The target is the PPC domain of AT-hook motif nuclear-localized protein 18 from Arabidopsis thaliana.

Target sequence: ANAFRCHVMEITNACDVMESLAVFARRRQRGVCVLTGNGAVTNVTVRQPGGGVVSLHGRFEILSLSGSFLPPPAPPAASGLKVYLAGGQGQVIGGSVVGPLTASSPVVVMAASFGNASYERLPLEEEEETEREID

Starting nanobody binder, numbered sequentially along the chain: ELQLVESGGGLVQAGGSLTVSCAASGRTANARIMGWSRQAPGKERELVAGIINGGIIIYADTVKGRFTISRDNAKNTLYLQMNSLKPEDTAMYYCAAVLVDSRLDVHFYWGQGTQVTVSG

Here is the predicted structure of the unmutated complex.
Amino acid sequence: ANAFRCHVMEITNACDVMESLAVFARRRQRGVCVLTGNGAVTNVTVRQPGGGVVSLHGRFEILSLSGSFLPPPAPPAASGLKVYLAGGQGQVIGGSVVGPLTASSPVVVMAASFGNASYERLPLEEEEETEREID
Amino acid sequence: ELQLVESGGGLVQAGGSLTVSCAASGRTANARIMGWSRQAPGKERELVAGIINGGIIIYADTVKGRFTISRDNAKNTLYLQMNSLKPEDTAMYYCAAVLVDSRLDVHFYWGQGTQVTVSG
């Protein structure tokens, strides 16, 4: 059915958090919205908001984890994770994950899943405004 | 504590249109999920439509092409425009929100619902 469900999932040490969530969504043919995540990850590569790609070597604690995974027919670009990590001395480092997100501790993820969904991008104001009637 | 209040339900003829609204008592611009579910008499509650991570819109297959979800962040209001209504759309319609606070605690909020009745 298309019921909304919440999950708490543990991703074991050394596993790729990205791949684990993608497989979960694909196997169940459900969309997944990542709500929180905690644990540690290692050797992370992220795209920062300014566009730069940064490779972070070593172990980092997760401060926040969010994103979504949508099974086909949604395009692959609609799936992904953003992560923010403790960088030491109060610094926060992160962005959109590029490549694997390897667990270096158990990573606990809270997520919601939903079925019978279709992907739609929020309308570009110009393209959809002329086709809609407002009641 | 966030409160969600639905409005705009009523009686409508089959083939007609209706908009239901959900007013939130606080800011929801950063909500991870905002959405609508419905429950018809004798049936389980089902997802109707949702907005996820501020941008991804999903619809139940039974309403796709007929219903449109939208959000006005300035008014903290979520809308569901329902077109081409059918008697099987008759249900209590519930608004829901899922927020993650600065301590990373997840909070689930539900409204009391608004009744939509479609007569044929």

All structures and binding effects described here are computed predictions rather than measurements.

Round 1. What happens when the binder's CDR3 takes L to V at position 104 and V to Y at position 106? The starting design has no reliable modelled pose, so its contacts are unknown.

Result: The pair ranks worse, and the start remains the incumbent, the best design so far. The variant's placement is also uncertain, leaving the loss unexplained.

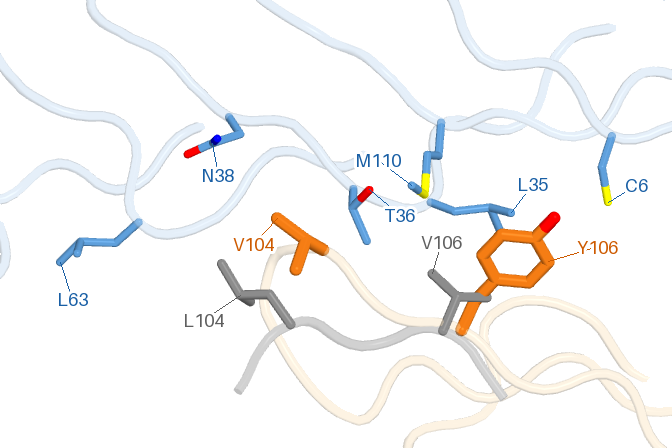
L to V at position 104 and V to Y at position 106, old side chains gray and new ones orange, with target residues including L35, T36 and M110 in blue. The close-ups each come from a single predicted structure, whose polar contacts are dashed; the text goes by what most predictions agree on, which may be fewer bonds.

Round 2. How does the binder fare with two amides, I to Q at position 56 in CDR2 and L to N at position 104?

Result: It is predicted to bind worse. With no dependable pose and two simultaneous substitutions, neither can be singled out.

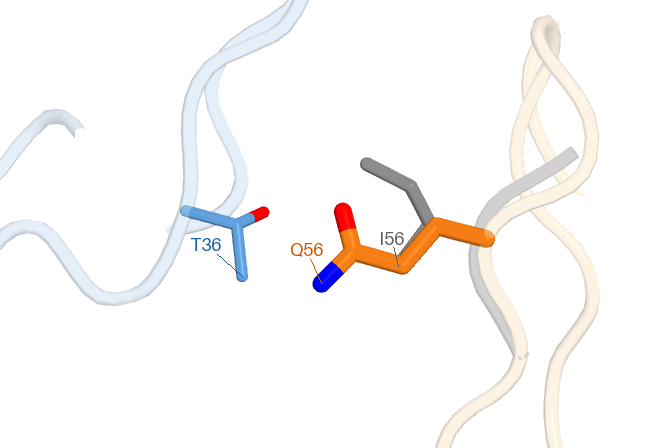
I to Q at position 56 with target T36, the old binder laid onto the new pose.

Round 3. What about I to H at position 56 and L to T at position 104?

Result: This pair also scores below the incumbent, with no trustworthy contacts to explain why.

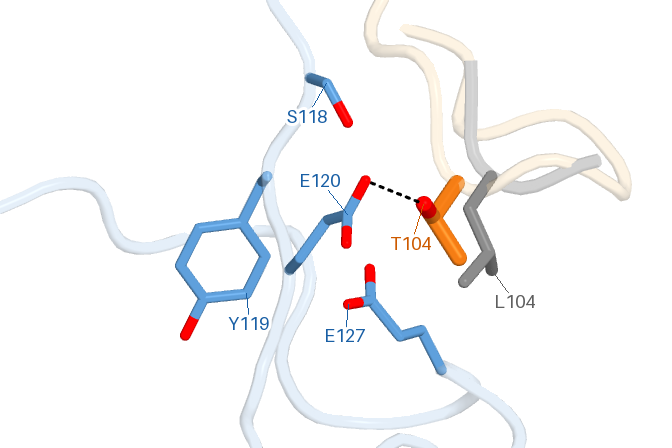
L to T at position 104 with target S118, Y119, E120 and E127, the old binder laid onto the new pose.

Round 4. What comes of shifting an aromatic ring along CDR2, through I to F at position 58 and Y to I at position 59?

Result: The change is computed to be unfavorable, and the pose stays unresolved.

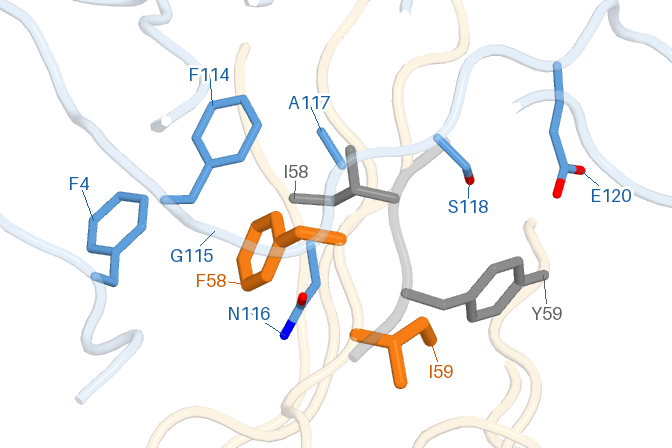
I to F at position 58 and Y to I at position 59, with target residues including F114, S118 and E120.

Round 5. I to A at position 57 shortens a CDR2 side chain, while D to N at position 105 removes a CDR3 charge. What is their joint effect?

Result: Together they are predicted to diminish binding. Again, no firm pose supplies a reason.

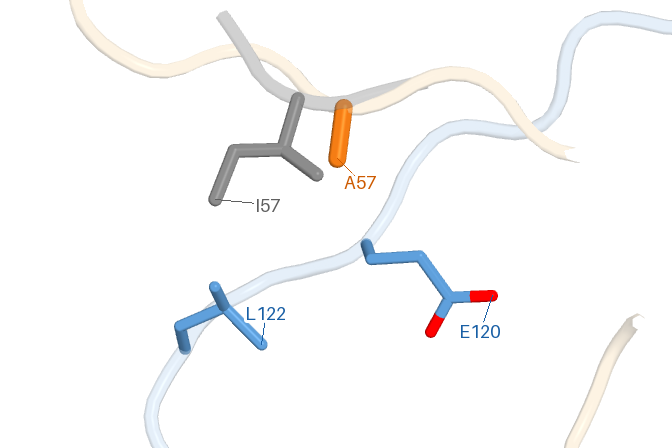
I to A at position 57 with target E120 and L122.

Round 6. How do I to W at position 33 in CDR1 and I to M at position 58 compare with the start?

Result: The variant ranks worse and cannot be placed reliably on the target.

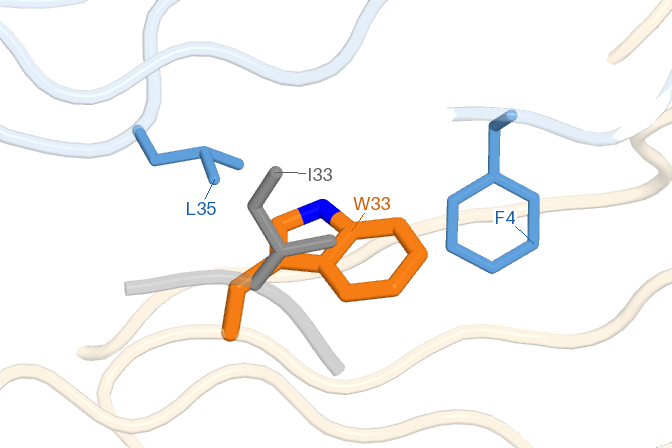
I to W at position 33 with target F4 and L35, the old binder laid onto the new pose.

Round 7. Glycine leaves a backbone flexible, whereas proline restricts it. What does G to P at position 55 in CDR2 do?

Result: It ranks about the same, with the pose still uncertain. The start remains the incumbent.

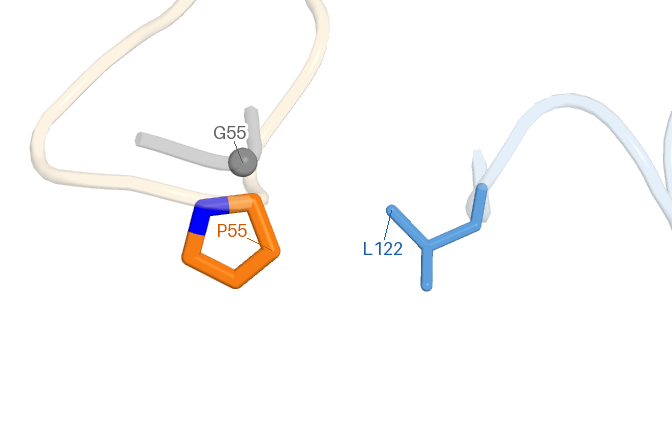
G to P at position 55 with target L122.

Round 8. What if the neighboring glycine changes instead, G to L at position 54?

Result: This design is predicted to bind better and becomes the incumbent. It has a defined pose, yet binder L54 only grazes target L122. So faint a contact hardly explains the gain, which may instead reflect a change in the shapes CDR2 prefers.

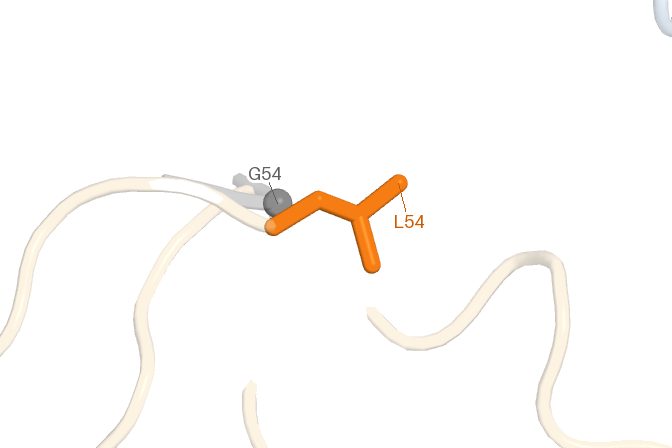
G to L at position 54, with no target residue close enough to be drawn.

Round 9. In the new incumbent, binder N53 in CDR2 hydrogen-bonds to the backbone of target G67. What follows from N to F at position 53?

Result: The variant scores far below the incumbent and loses its defined pose. A bulky ring may fit poorly where the small amide meets the target strand.

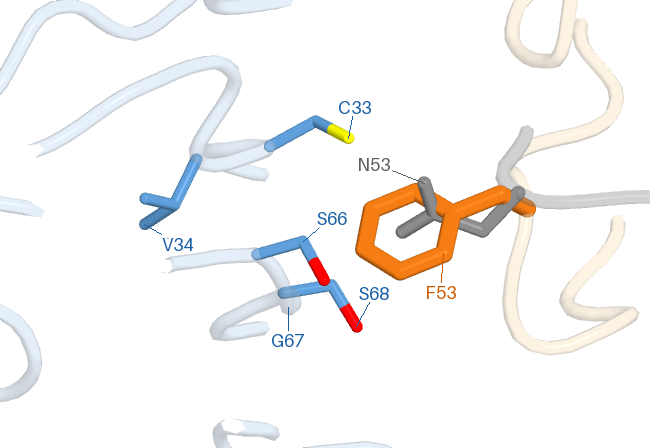
N to F at position 53 with target C33, V34, S66, G67 and S68.

Round 10. Binder I52 in CDR2 rests against target C33 and F114. How does I to M at position 52 fare?

Result: It ranks far worse, and the pose becomes uncertain. Both residues are hydrophobic, which suggests that isoleucine's compact, branched shape matters here.

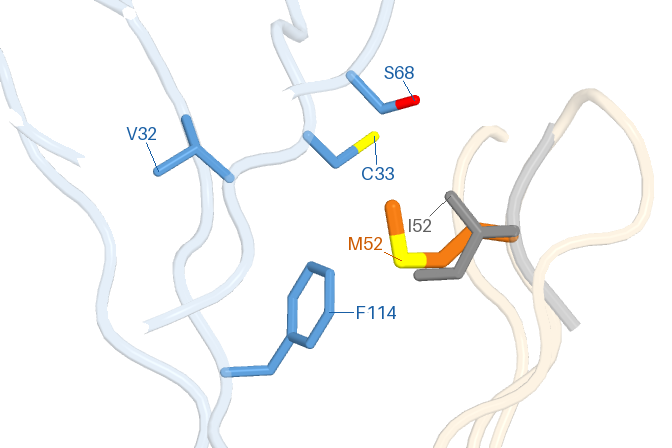
I to M at position 52 with target V32, C33, S68 and F114.

Round 11. Binder A31 in CDR1 makes no lasting contact, while N53 bonds to target G67. What does A to I at position 31 do alongside N to F at position 53?

Result: The combination is predicted to bind worse and has no settled pose. This agrees with round 9, although position 31 is not tested alone.

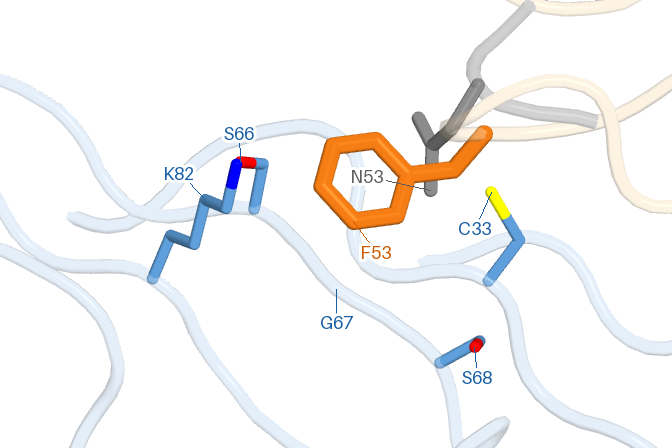
N to F at position 53 with target C33, S66, G67, S68 and K82.

Round 12. Binder A29 in CDR1 has no consistent partner, and L54 just brushes target L122. What about A to F at position 29 with L to N at position 54?

Result: The pair is computed to be unfavorable, so the incumbent keeps A29 and L54. Without a reliable pose, the cause remains open.

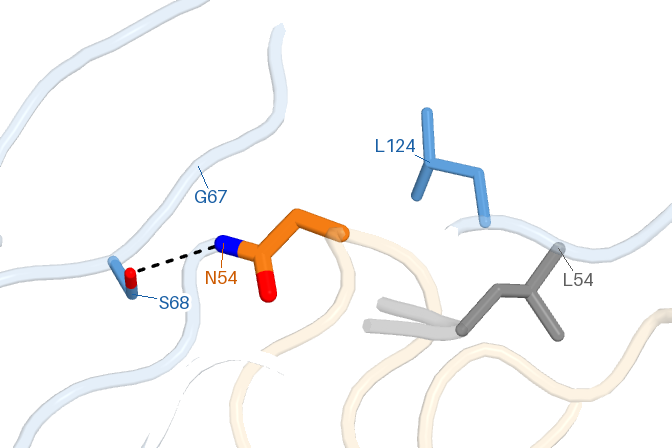
L to N at position 54 with target G67, S68 and L124, the old binder laid onto the new pose.

Round 13. Binder I56 sits against target L70. What is the effect of I to K at position 56?

Result: It is predicted to diminish binding greatly, leaving no clear pose. A charged side chain probably suits this hydrophobic contact poorly. The losing pairs in rounds 2 and 3 also put polar residues here.

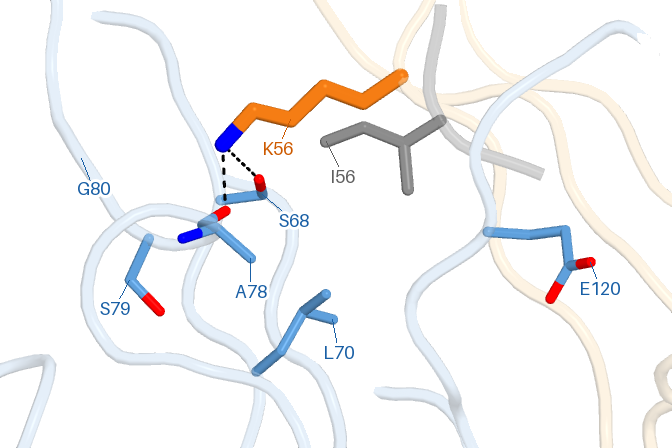
I to K at position 56 with target residues including S68, L70 and A78.

Round 14. Binder I57 forms a backbone-to-backbone hydrogen bond with target E120 and packs against target E120 and L122. What happens with its isomer, I to L at position 57?

Result: The substitution is predicted to boost binding, and the incumbent now carries L54 and L57. Binder L57 keeps the backbone bond and the L122 contact, but not the packing against E120. Its branching may suit target L122 better, though no added contact accounts for the gain.

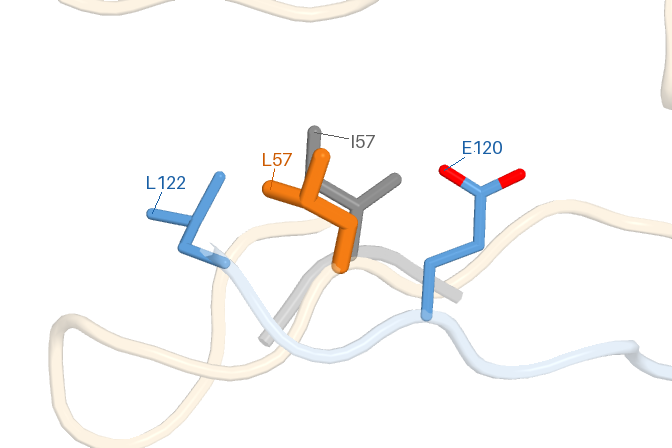
I to L at position 57 with target E120 and L122.

Round 15. Binder A29 now skims target D135, and N53 both leans on target G67 and bonds to its backbone. How do A to F at position 29 and N to F at position 53 perform together?

Result: The variant probably ranks worse and is not kept. Binder F29 finds no steady partner, while F53 lies against target S66 and G67 without the hydrogen bond. Elsewhere, binder N30 gains a hydrogen bond to target D135, and binder I33 and L47 gain packing against target L35 and A3, respectively. However, binder G55 loses its backbone bond to target L122, so disturbed CDR2 pairing may outweigh those additions.

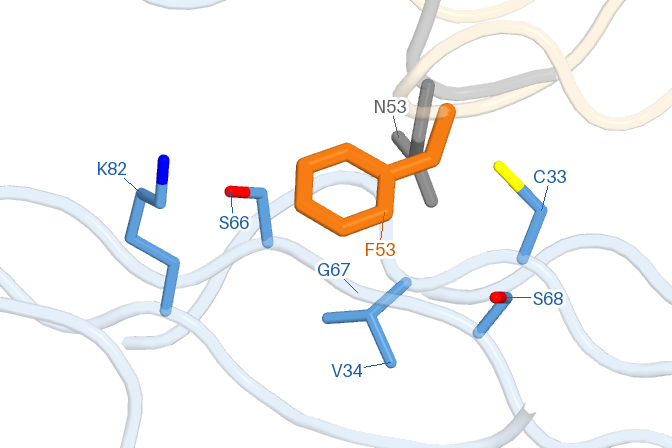
N to F at position 53 with target residues including C33, S66 and G67.

Round 16. Binder V106 nestles against target L35 and M110. What does V to F at position 106 bring?

Result: The design is predicted to bind far worse, and its placement becomes unreliable. The site may lack room for a ring, a reading consistent with the tyrosine in round 1.

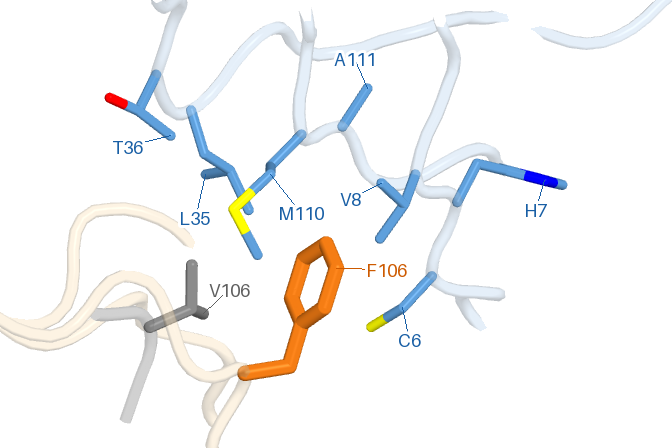
V to F at position 106 with target residues including C6, L35 and M110.

Round 17. Binder F108 in CDR3 contacts target F4 and C6, and N53 still engages target G67. What comes of N to F at position 53 with F to Q at position 108?

Result: The pair scores below the incumbent. Binder F53 meets target C33 and S66, while Q108 holds no steady contact. Binder R27 gains a salt bridge to target E131, plus packing against target E133 and a hydrogen bond to its backbone. Meanwhile, binder I52 leaves target F114, and binder D61 loses its backbone bond to target N116. Lost aromatic packing at position 108 plausibly contributes, but its effect is not isolated.

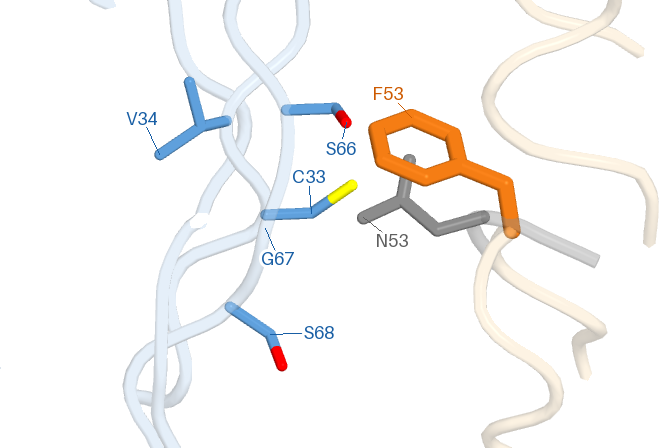
N to F at position 53 with target C33, V34, S66, G67 and S68.

Round 18. Binder L54 only grazes target L122 and E133, and binder L104 is in similarly faint contact with target T36, N38 and L63. What happens with L to N at position 54 and L to N at position 104?

Result: The design is predicted to bind far better and becomes the incumbent. Binder N54 hydrogen-bonds to target S68. Binder N104 packs against target T36 and hydrogen-bonds to target N38 and the G37 backbone. The gain comes even though binder I52 loses target F114 and binder N53 loses both its bond and its packing with target G67.

Amides likely suit these polar sites better than loosely placed leucines do, but neither substitution can take sole credit. Each appears in an earlier losing pair (rounds 2 and 12), so the accompanying substitution or the surrounding design evidently matters.

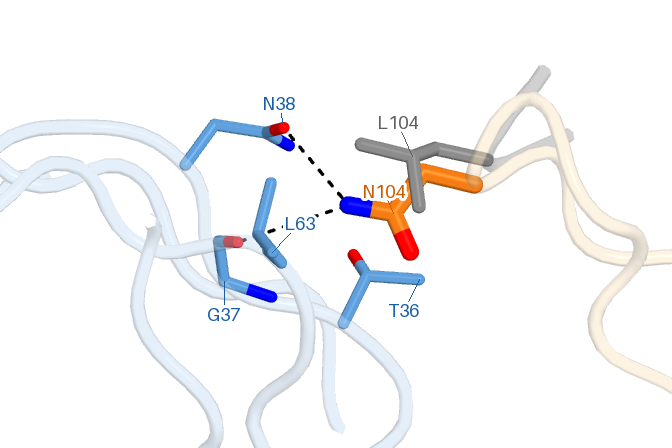
L to N at position 104 with target T36, G37, N38 and L63.

The round 18 design is the best overall. It ranks far better than the start and has a confidently predicted interface. Its net substitutions are G to N at position 54, I to L at position 57 and L to N at position 104.

Final sequence: ELQLVESGGGLVQAGGSLTVSCAASGRTANARIMGWSRQAPGKERELVAGIINNGILIYADTVKGRFTISRDNAKNTLYLQMNSLKPEDTAMYYCAAVLVDSRNDVHFYWGQGTQVTVSG

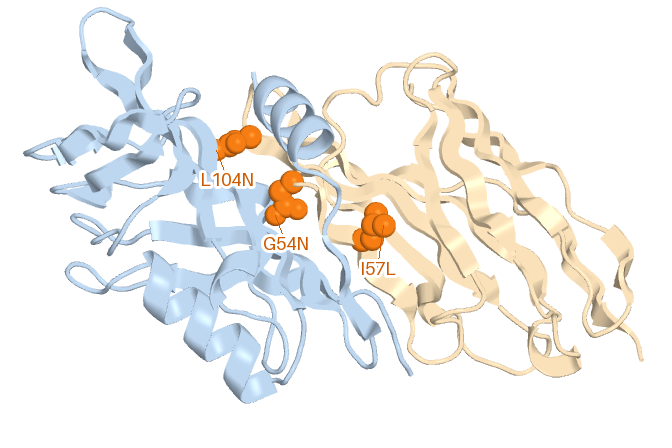
The whole final complex, target pale blue and binder pale orange, with side chains that differ from the start as orange spheres.

For this target, the predictions favor a binder that pairs backbone to backbone along the stretch from N116 to L122. Binder G55, L57, Y59 and D61 bond to target L122, E120, S118 and N116, respectively. Branched hydrophobic side chains accompany this pairing: binder I52 against target C33, I56 against target L70, Y119 and R121, L57 against target E120 and L122, and I58 against target F114 and Y119.

In CDR3, the favored design covers target L35 with compact valines at positions 98, 100 and 106, and sets aromatic F108 against target F4 and C6. Small hydrogen-bonding side chains are favored together at binder positions 54 and 104, the former facing target S68 and the latter target G37 and N38.

The predictions argue against methionine at binder position 52, phenylalanine at 53 or 106, and lysine at 56. They also give little support to seeking contacts with the target's acidic tail at the cost of the backbone pairing.